# A minibinder interface with an HPr family phosphocarrier protein

The target is an HPr family phosphocarrier protein from Eubacteriales.

Target sequence: MIKVPVNFKRTEDAVEFVKIANEYPFQMDLASGSRIVDAKSLLGTIAISQAEGLSLRIYSNPSPSTEQLLNAMQNYL

Starting binder sequence: NSSRARRRREAGQYLTPPKTRRAVKRGLLRRIRQQKPGVTEAELERLDEELDDAVDEFDDVMLETGDEIKAGYVFVRFVKRVLQ

Modelled complex:
């Protein structure tokens, strides 16, 4: 599992983030404390987007494709 | 038109799952209570109804247009309003 911090400057940043997440086959969650939402869920991601201590969890070992994903969404990390 | 309404019901796969709706509402209501500690129970009840309406509006835009970006921005506008 890969775990990285997430910081959305604006709530609307969640829209592009989810679009990128849906381009990759990995299972992924966003988490803030005990709250966990599917990172591919647009409503869920918008709802959690401004929570404190937000992190992305990618349920995969590091690989070239996980590096590609993280590079694609780097503006939000 | 009745054929349009029938297509919406048949495309129920675009509807937000009940579990997702509950999680979204709980999370935002929790955040609103934290941000606005003076909020009344009447205001929370009204917000609960507004949250259901906002999710329904997201679903309607998805069903009418298939445009997730447009539907997403509708919900973004609601969230920014209730958290300001």
């Amino acid at each position: 599992m890969i775990k990285v911090p997430v910081n959305f400057k604006r709530t609307e940043d969640a829209v592009e983030f989810v679009k990128i997440a849906n381009e990759y086959p990995f299972q992924m969650d966003l988490a803030s404390g005990s709250r966990i939402v599917d990172a591919k869920s647009l409503l869920g991601t918008i709802a959690i987007s401004q929570a404190e201590g937000l992190s992305l969890r990618i349920y995969s070992n590091p690989s070239p494709s996980t590096e590609q994903l993280l590079n694609a969404m780097q503006n939000y990390l | 038109n009745s054929s349009r309404a029938r297509r919406r019901r048949e495309a129920g796969q675009y509807l937000t799952p009940p579990k997702t709706r509950r999680a979204v509402k709980r999370g935002l209501l929790r955040r609103i209570r934290q941000q606005k500690p003076g909020v009344t129970e009447a205001e929370l009840e009204r917000l609960d109804e507004e949250l259901d309406d906002a999710v329904d509006e997201f679903d309607d835009v998805m069903l009418e247009t298939g445009d997730e970006i447009k539907a997403g921005y509708v919900f973004v506008r609601f969230v920014k309003r209730v958290l300001q």

All structures and effects described here come from computation, and none has been measured by experiment.

## Around target Val15, Leu42 and Leu43

The first variant is E68Y+G72M, both in binder helix 4. Glu68 rests against target Leu42, while Gly72 only grazes target Val15, Leu42 and Ile46. Computationally, this variant binds far less favorably than its parent, the starting design, which is kept. It cannot be placed reliably on the target, so its contacts are unknown. Added bulk may crowd the surface around target Leu42, but either swap could be responsible.

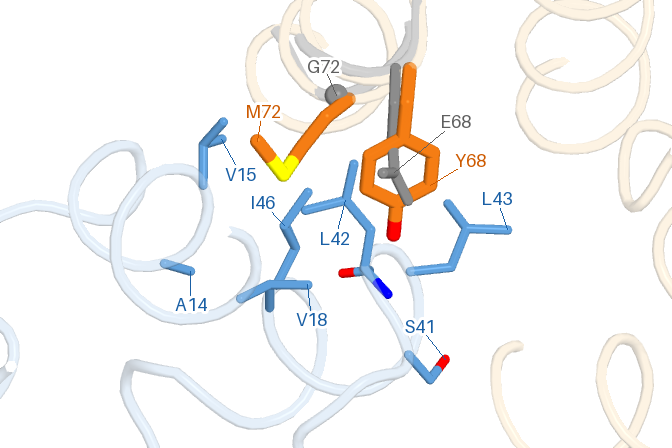
E68Y+G72M overlaid on the parent's pose, with old side chains in gray, new ones in orange and target residues, including Val15, Leu42 and Ile46, in blue. These views use one predicted model apiece and draw its polar contacts as dashes; the description keeps to bonds found in a majority of the models.

T16W+Y73V changes a loop residue and a helix 4 residue. Binder Thr16 touches target Leu43, and Tyr73 lies against target Glu12 and Val15. The pair is predicted to reduce affinity sharply, and the parent stays. Again no dependable pose emerges. Tryptophan may be too large for its site, or valine too short to replace the tyrosine ring.

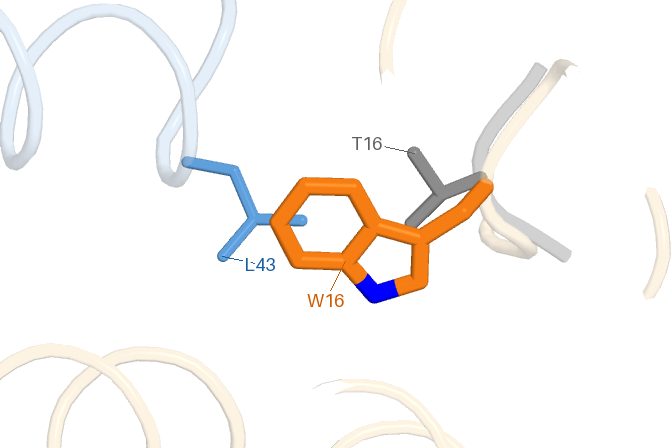
T16W overlaid on the parent's pose, beside target Leu43.

## Helix 2 and the target strand

G27A+R30Q lies in binder helix 2. Gly27 makes marginal contact with Arg35 on a target strand, and Arg30 brushes target Ser34 and Arg35. Predicted binding strength is higher than for the parent, so this variant becomes the new parent. Ala27 now meets target Ile48, and Gln30 lies along target Arg35 and hydrogen bonds to it. Replacing a positive charge near an arginine with a neutral amide plausibly helps, as may alanine's preference for helices, but the two effects are not separated.

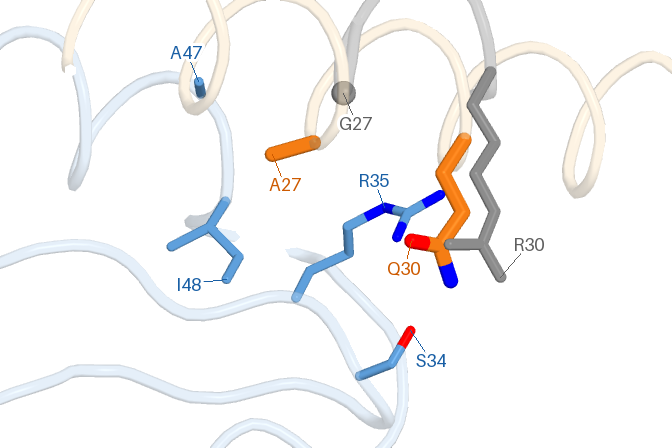
G27A+R30Q with target Ser34, Arg35, Ala47 and Ile48.

R31E reverses a charge on the same helix. Binder Arg31 hydrogen bonds to the backbone of target Ile46 and Ala47 and touches Ile48, Gln50 and Ala51. In the model, the variant performs better against the target than the parent, and the swap is carried forward. Glu31 contacts target Ala51 and forms a salt bridge with target Arg35, whose hydrogen bond passes from binder Gln30 to Gln34. The charge pairing appears to outweigh the lost backbone bonds.

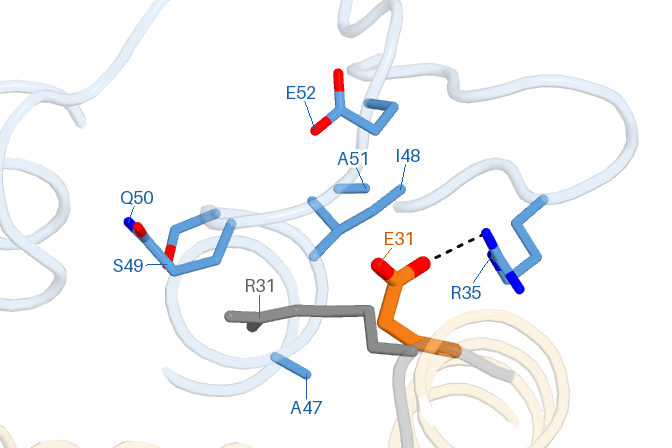
R31E with target Arg35, Ala47, Ile48, Gln50 and Ala51.

## Along helices 2 and 4

V76Q alters a helix 4 valine that sits among target Thr11, Glu12 and Ile46. Grafting it onto the parent greatly loosens the predicted grip, and it is dropped. Gln76 gains a hydrogen bond to the backbone of target Thr11, but binder Lys80 loses both its contact with Thr11 and its salt bridge to target Glu12. The longer, polar side chain probably disturbs a site suited to a compact, nonpolar one.

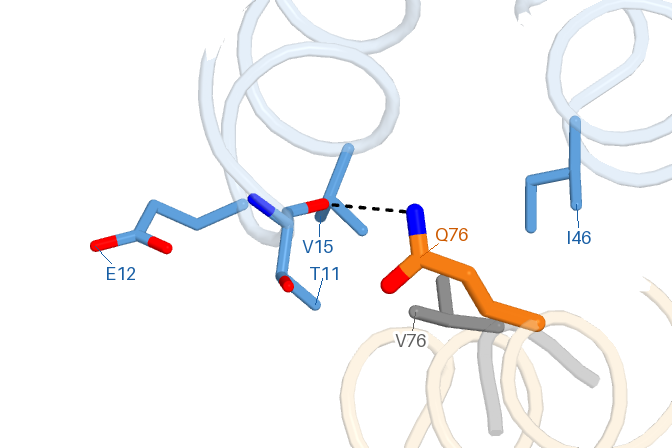
V76Q with target Thr11, Glu12, Val15 and Ile46.

A27Y+G72L enlarges one residue on each helix. In the current parent, Ala27 lightly touches target Arg35 and Val37, and Gly72 skims target Leu42 and Ile46. The variant shows much poorer computed binding and is set aside. There is no trustworthy pose to inspect. A steric clash is plausible at either position.

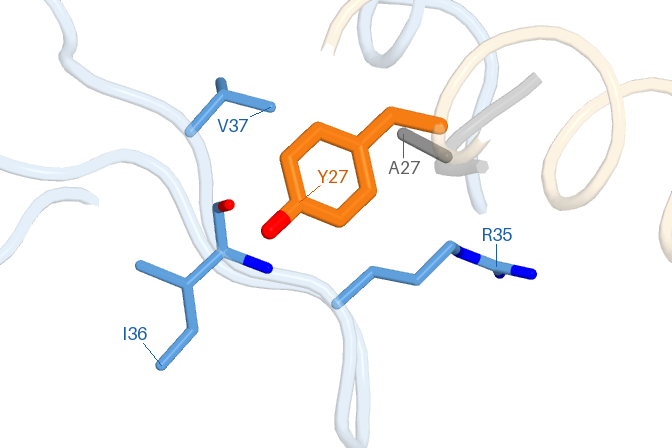
A27Y overlaid on the parent's pose, with target Arg35, Ile36 and Val37.

R21W replaces a helix 2 arginine that has no consistent contact with the target. Computationally, the variant binds much less favorably than the parent, which is retained. Trp21 finds no lasting partner on the target either, and binder Glu31 loses its close packing against target Arg35. These contacts do not explain so large a drop.

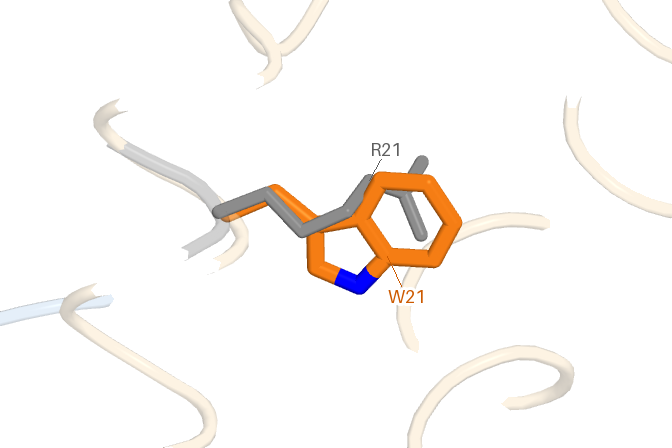
R21W, with no target residue near enough to be drawn.

F75W enlarges a helix 4 aromatic that lies against target Leu43 and Ile46. The swap is predicted to leave affinity about the same, and the parent keeps Phe75. Trp75 holds both contacts and adds a hydrogen bond to the backbone of Leu43, while binder Glu31 fits less closely against target Arg35. The site seems to accept either ring, and the extra hydrogen bond brings no clear net gain.

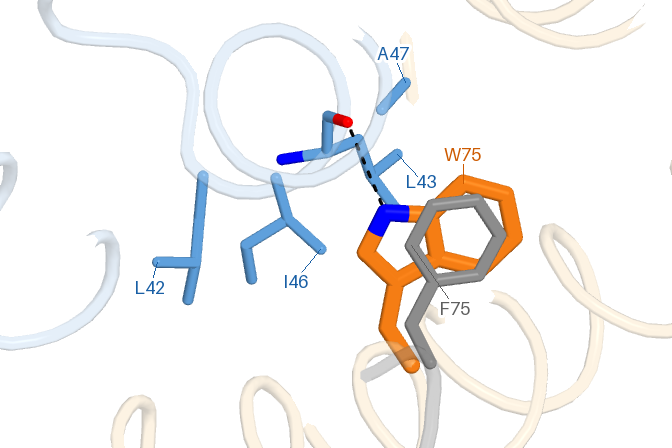
F75W with target Leu42, Leu43, Ile46 and Ala47.

G72R changes only the binder glycine that grazes target Leu42 and Ile46. Modelled binding strength is far lower than for the parent, so the glycine stays. Arg72 reaches target Val15, Lys19 and Leu42, but the binder moves, and Glu31 loses its salt bridge to target Arg35. All three variants with a large residue at position 72 fare badly, which suggests that helix 4 needs to approach the target closely here.

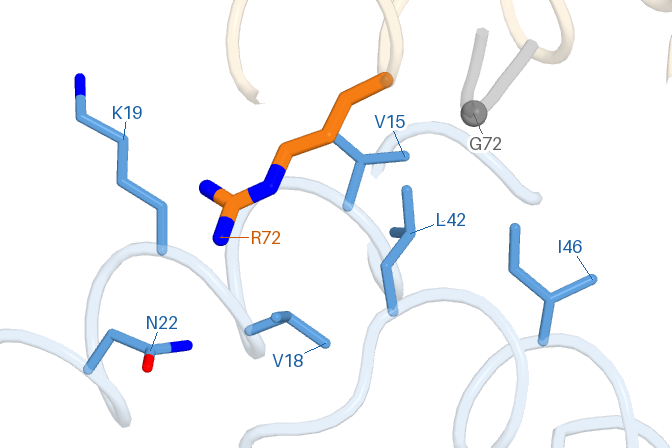
G72R with target Val15, Lys19, Leu42 and Ile46.

V24G removes a helix 2 side chain that leans on target Leu43. The variant is predicted to perform worse than the parent and is not kept. Gly24 only brushes target Ser41, Leu43 and Gly44. The binder settles differently, with Thr16 and Phe58 also losing target Leu43, although binder Leu51 gains it. The valine probably helps seat the cluster of side chains around this leucine.

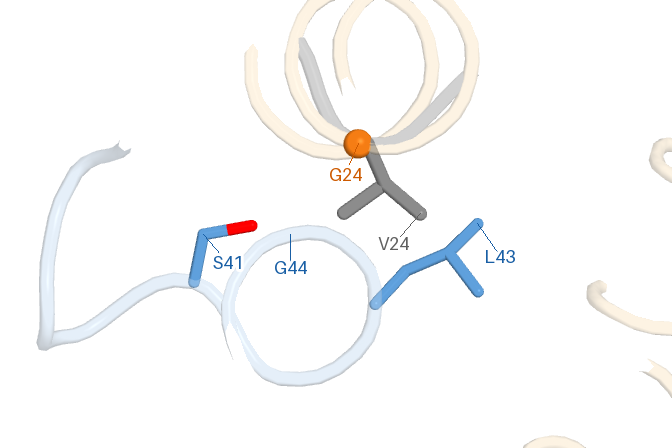
V24G with target Ser41, Leu43 and Gly44, the parent overlaid on the new pose.

V76M returns to the binder valine beside target Thr11, Glu12 and Ile46. Putting it into the parent greatly weakens the computed grip, and Val76 is retained. Met76 contacts target Val15 and Leu42 instead, and the displaced binder loses the contacts of Gln30 and Glu31 with target Arg35. Since polar glutamine and nonpolar methionine both do poorly, valine's short, branched shape likely matters beyond its hydrophobicity.

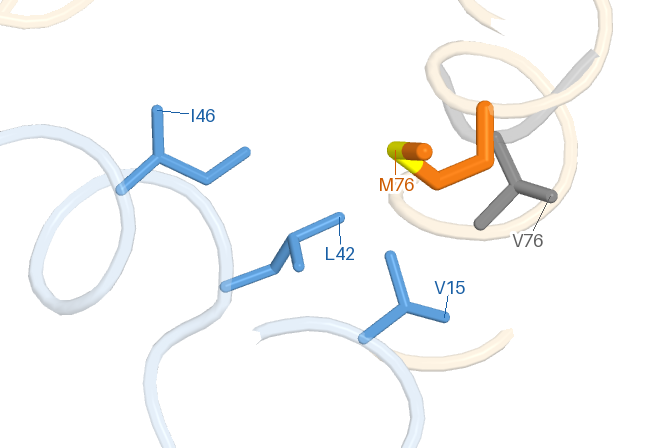
V76M with target Val15, Leu42 and Ile46, the parent overlaid on the new pose.

## The rim of the interface and its neighbors

R26W+Q35R changes helix 2 and the loop after it. Binder Arg26 has no persistent target contact, and binder Gln35 just reaches target Gln50. The variant shows better predicted binding and becomes the parent. Trp26 hydrogen bonds to target Ser34 and lies against target Arg35, which also gains a backbone hydrogen bond with binder Ala27. The binder's own new Arg35 still only grazes target Gln50. An aromatic ring is a plausible partner for the target's arginine, but neither swap is tested alone.

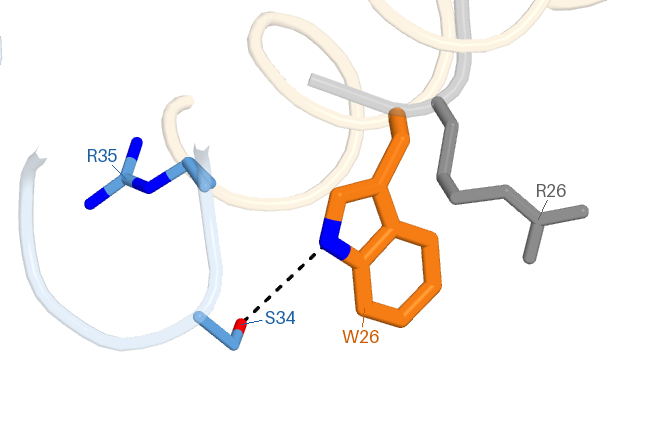
R26W with target Ser34 and Arg35.

I69K+L83Y alters both ends of helix 4. Binder Ile69 contacts target Val15 and Lys19, and Leu83 contacts target Gln50. The pair is expected to reduce affinity greatly and is discarded. Lys69 forms a salt bridge with target Glu16 but sits near the like charge of target Lys19, while Tyr83 merely brushes target Arg10. The binder shifts, and Trp26 loses target Ser34 and Arg35. Charge repulsion, loss of the leucine or both may be responsible.

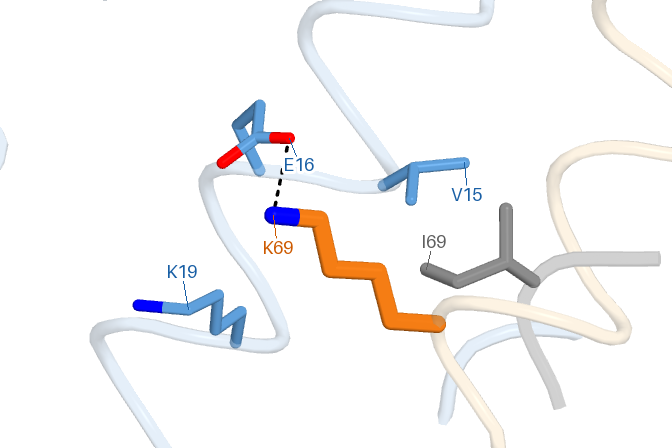
I69K with target Val15, Glu16 and Lys19.

W26N+Q30G shrinks two binder side chains that lie against target Arg35, with Trp26 also hydrogen bonding to target Ser34. Computationally, the variant binds comparably to the parent, which remains in place. Asn26 and Gly30 hardly reach target Arg35, while binder Arg35 gains a hydrogen bond to the backbone of target Gln50. That bond may compensate, or the two side chains may contribute less than their contacts suggest. This is a reason not to credit the earlier gain to tryptophan alone.

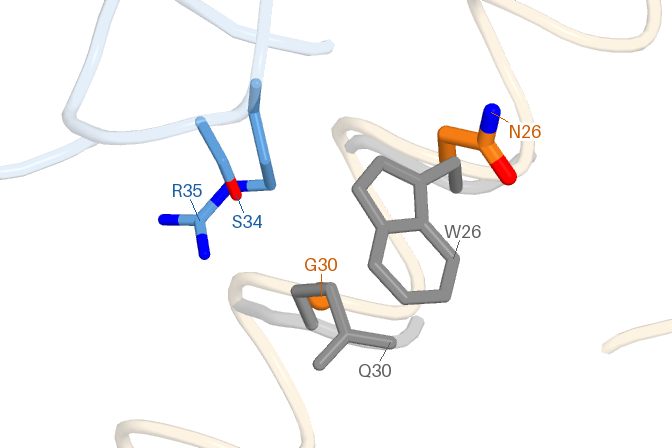
W26N+Q30G with target Ser34 and Arg35.

A27G+R35Q restores two starting residues. Binder Ala27 touches target Arg35 and Ala47 and has a backbone hydrogen bond with the former, while binder Arg35 skims target Gln50. The reversal is predicted to cut affinity sharply, and the parent stands. Gly27 keeps only faint contact with target Arg35, binder Trp26 loses its bond to target Ser34, and Gln35 bonds to the backbone of target Gln50. Alanine may steady helix 2 against the strand, though a contribution from position 35 cannot be excluded.

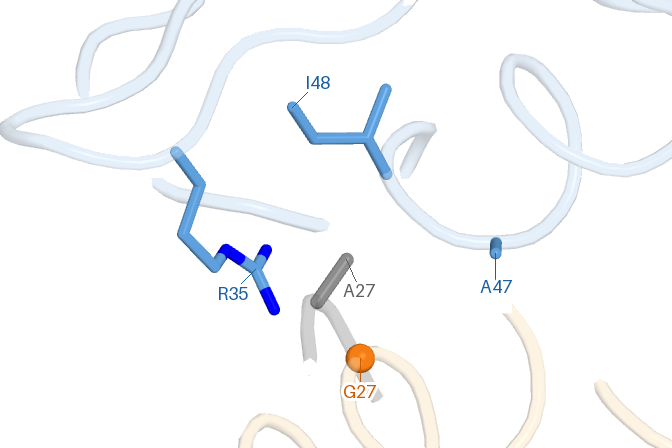
A27G with target Arg35, Ala47 and Ile48.

T20G+L28M changes two helix 2 residues. Thr20 lightly touches target Ser41, and Leu28 rests on target Ala47. Computed binding strength is lower than for the parent, so neither swap is kept. Gly20 has no stable target contact, and Met28 only grazes target Thr11 and Ile46. The binder is repositioned, with Glu31 meeting target Arg10 and Thr11 and Trp26 leaving the strand. A more flexible helix or an altered fit at position 28 could account for the move.

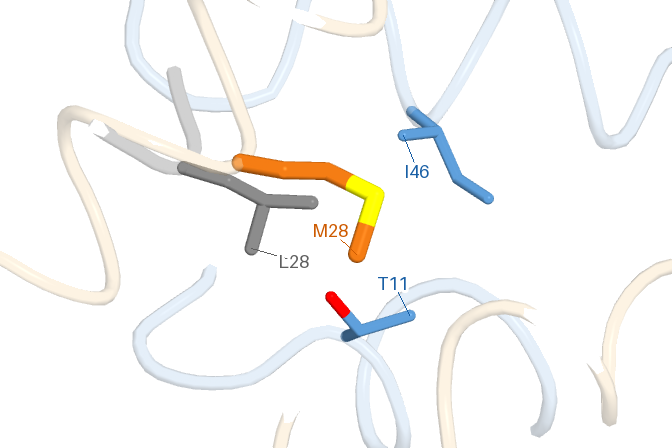
L28M with target Thr11 and Ile46, the parent overlaid on the new pose.

L83K puts a charge in place of the binder leucine that contacts target Gln50. In the model, the variant performs far worse than the parent and is dropped. Lys83 finds no steady partner, the binder moves, and Trp26 and Ala27 lose their hydrogen bonds to target Ser34 and Arg35. Both variants that replace Leu83 shift the binder, so the leucine may help fix its orientation.

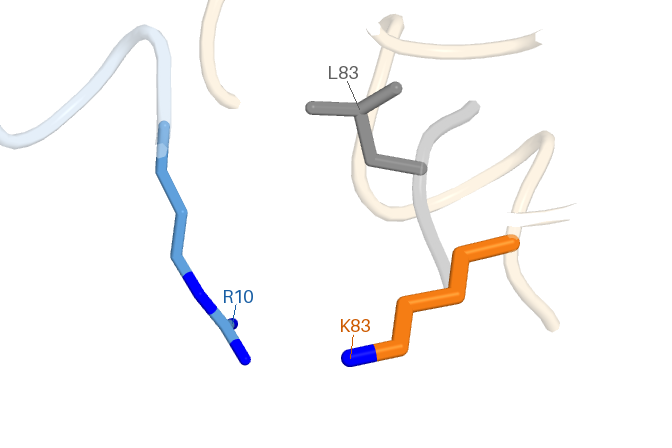
L83K with target Arg10, the parent overlaid on the new pose.

## The whole interface

The best design overall carries R26W+G27A+R30Q+R31E+Q35R. It is predicted to bind far better than the starting design, with a confidently modelled interface.

Final binder sequence: NSSRARRRREAGQYLTPPKTRRAVKWALLQEIRQRKPGVTEAELERLDEELDDAVDEFDDVMLETGDEIKAGYVFVRFVKRVLQ

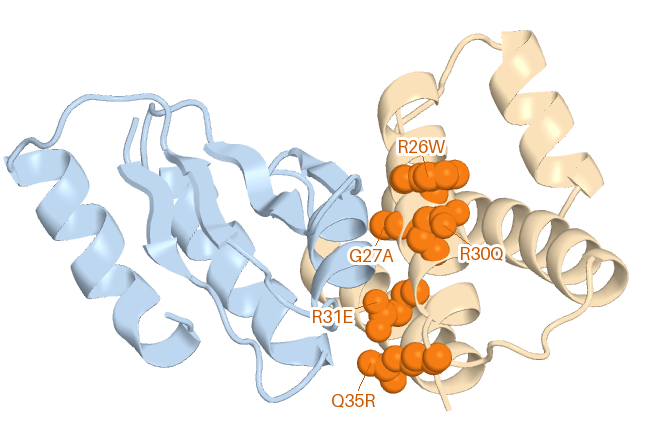
The whole final complex, with the target in pale blue, the binder in pale orange and side chains that differ from the start as orange spheres.

The predictions favor a binder that covers target Leu42, Leu43, Ile46 and Ala47 with closely fitting nonpolar residues. Single swaps support keeping binder Val24, the compact Val76 and Gly72, along with Leu83 beside target Gln50. Position 75 accepts phenylalanine or tryptophan. Binder Thr16, Leu28, Glu68, Ile69 and Tyr73 also line the interface, but the evidence for them comes only from paired swaps.

Near target Arg35, the predictions favor acidic or neutral partners over arginines on helix 2. The clearest case is binder Glu31 with its salt bridge. Alanine at position 27 and arginine at binder position 35 are supported only in combinations, while positions 26 and 30 tolerate a joint change to smaller residues.

The predictions disfavor bulk at position 72, longer side chains at 76, glycine at 24, lysine at 83 and, for unclear reasons, tryptophan at 21. They also warn against trading the existing fit for one new hydrogen bond or salt bridge, since several variants gain such a contact and still lose much of their predicted affinity.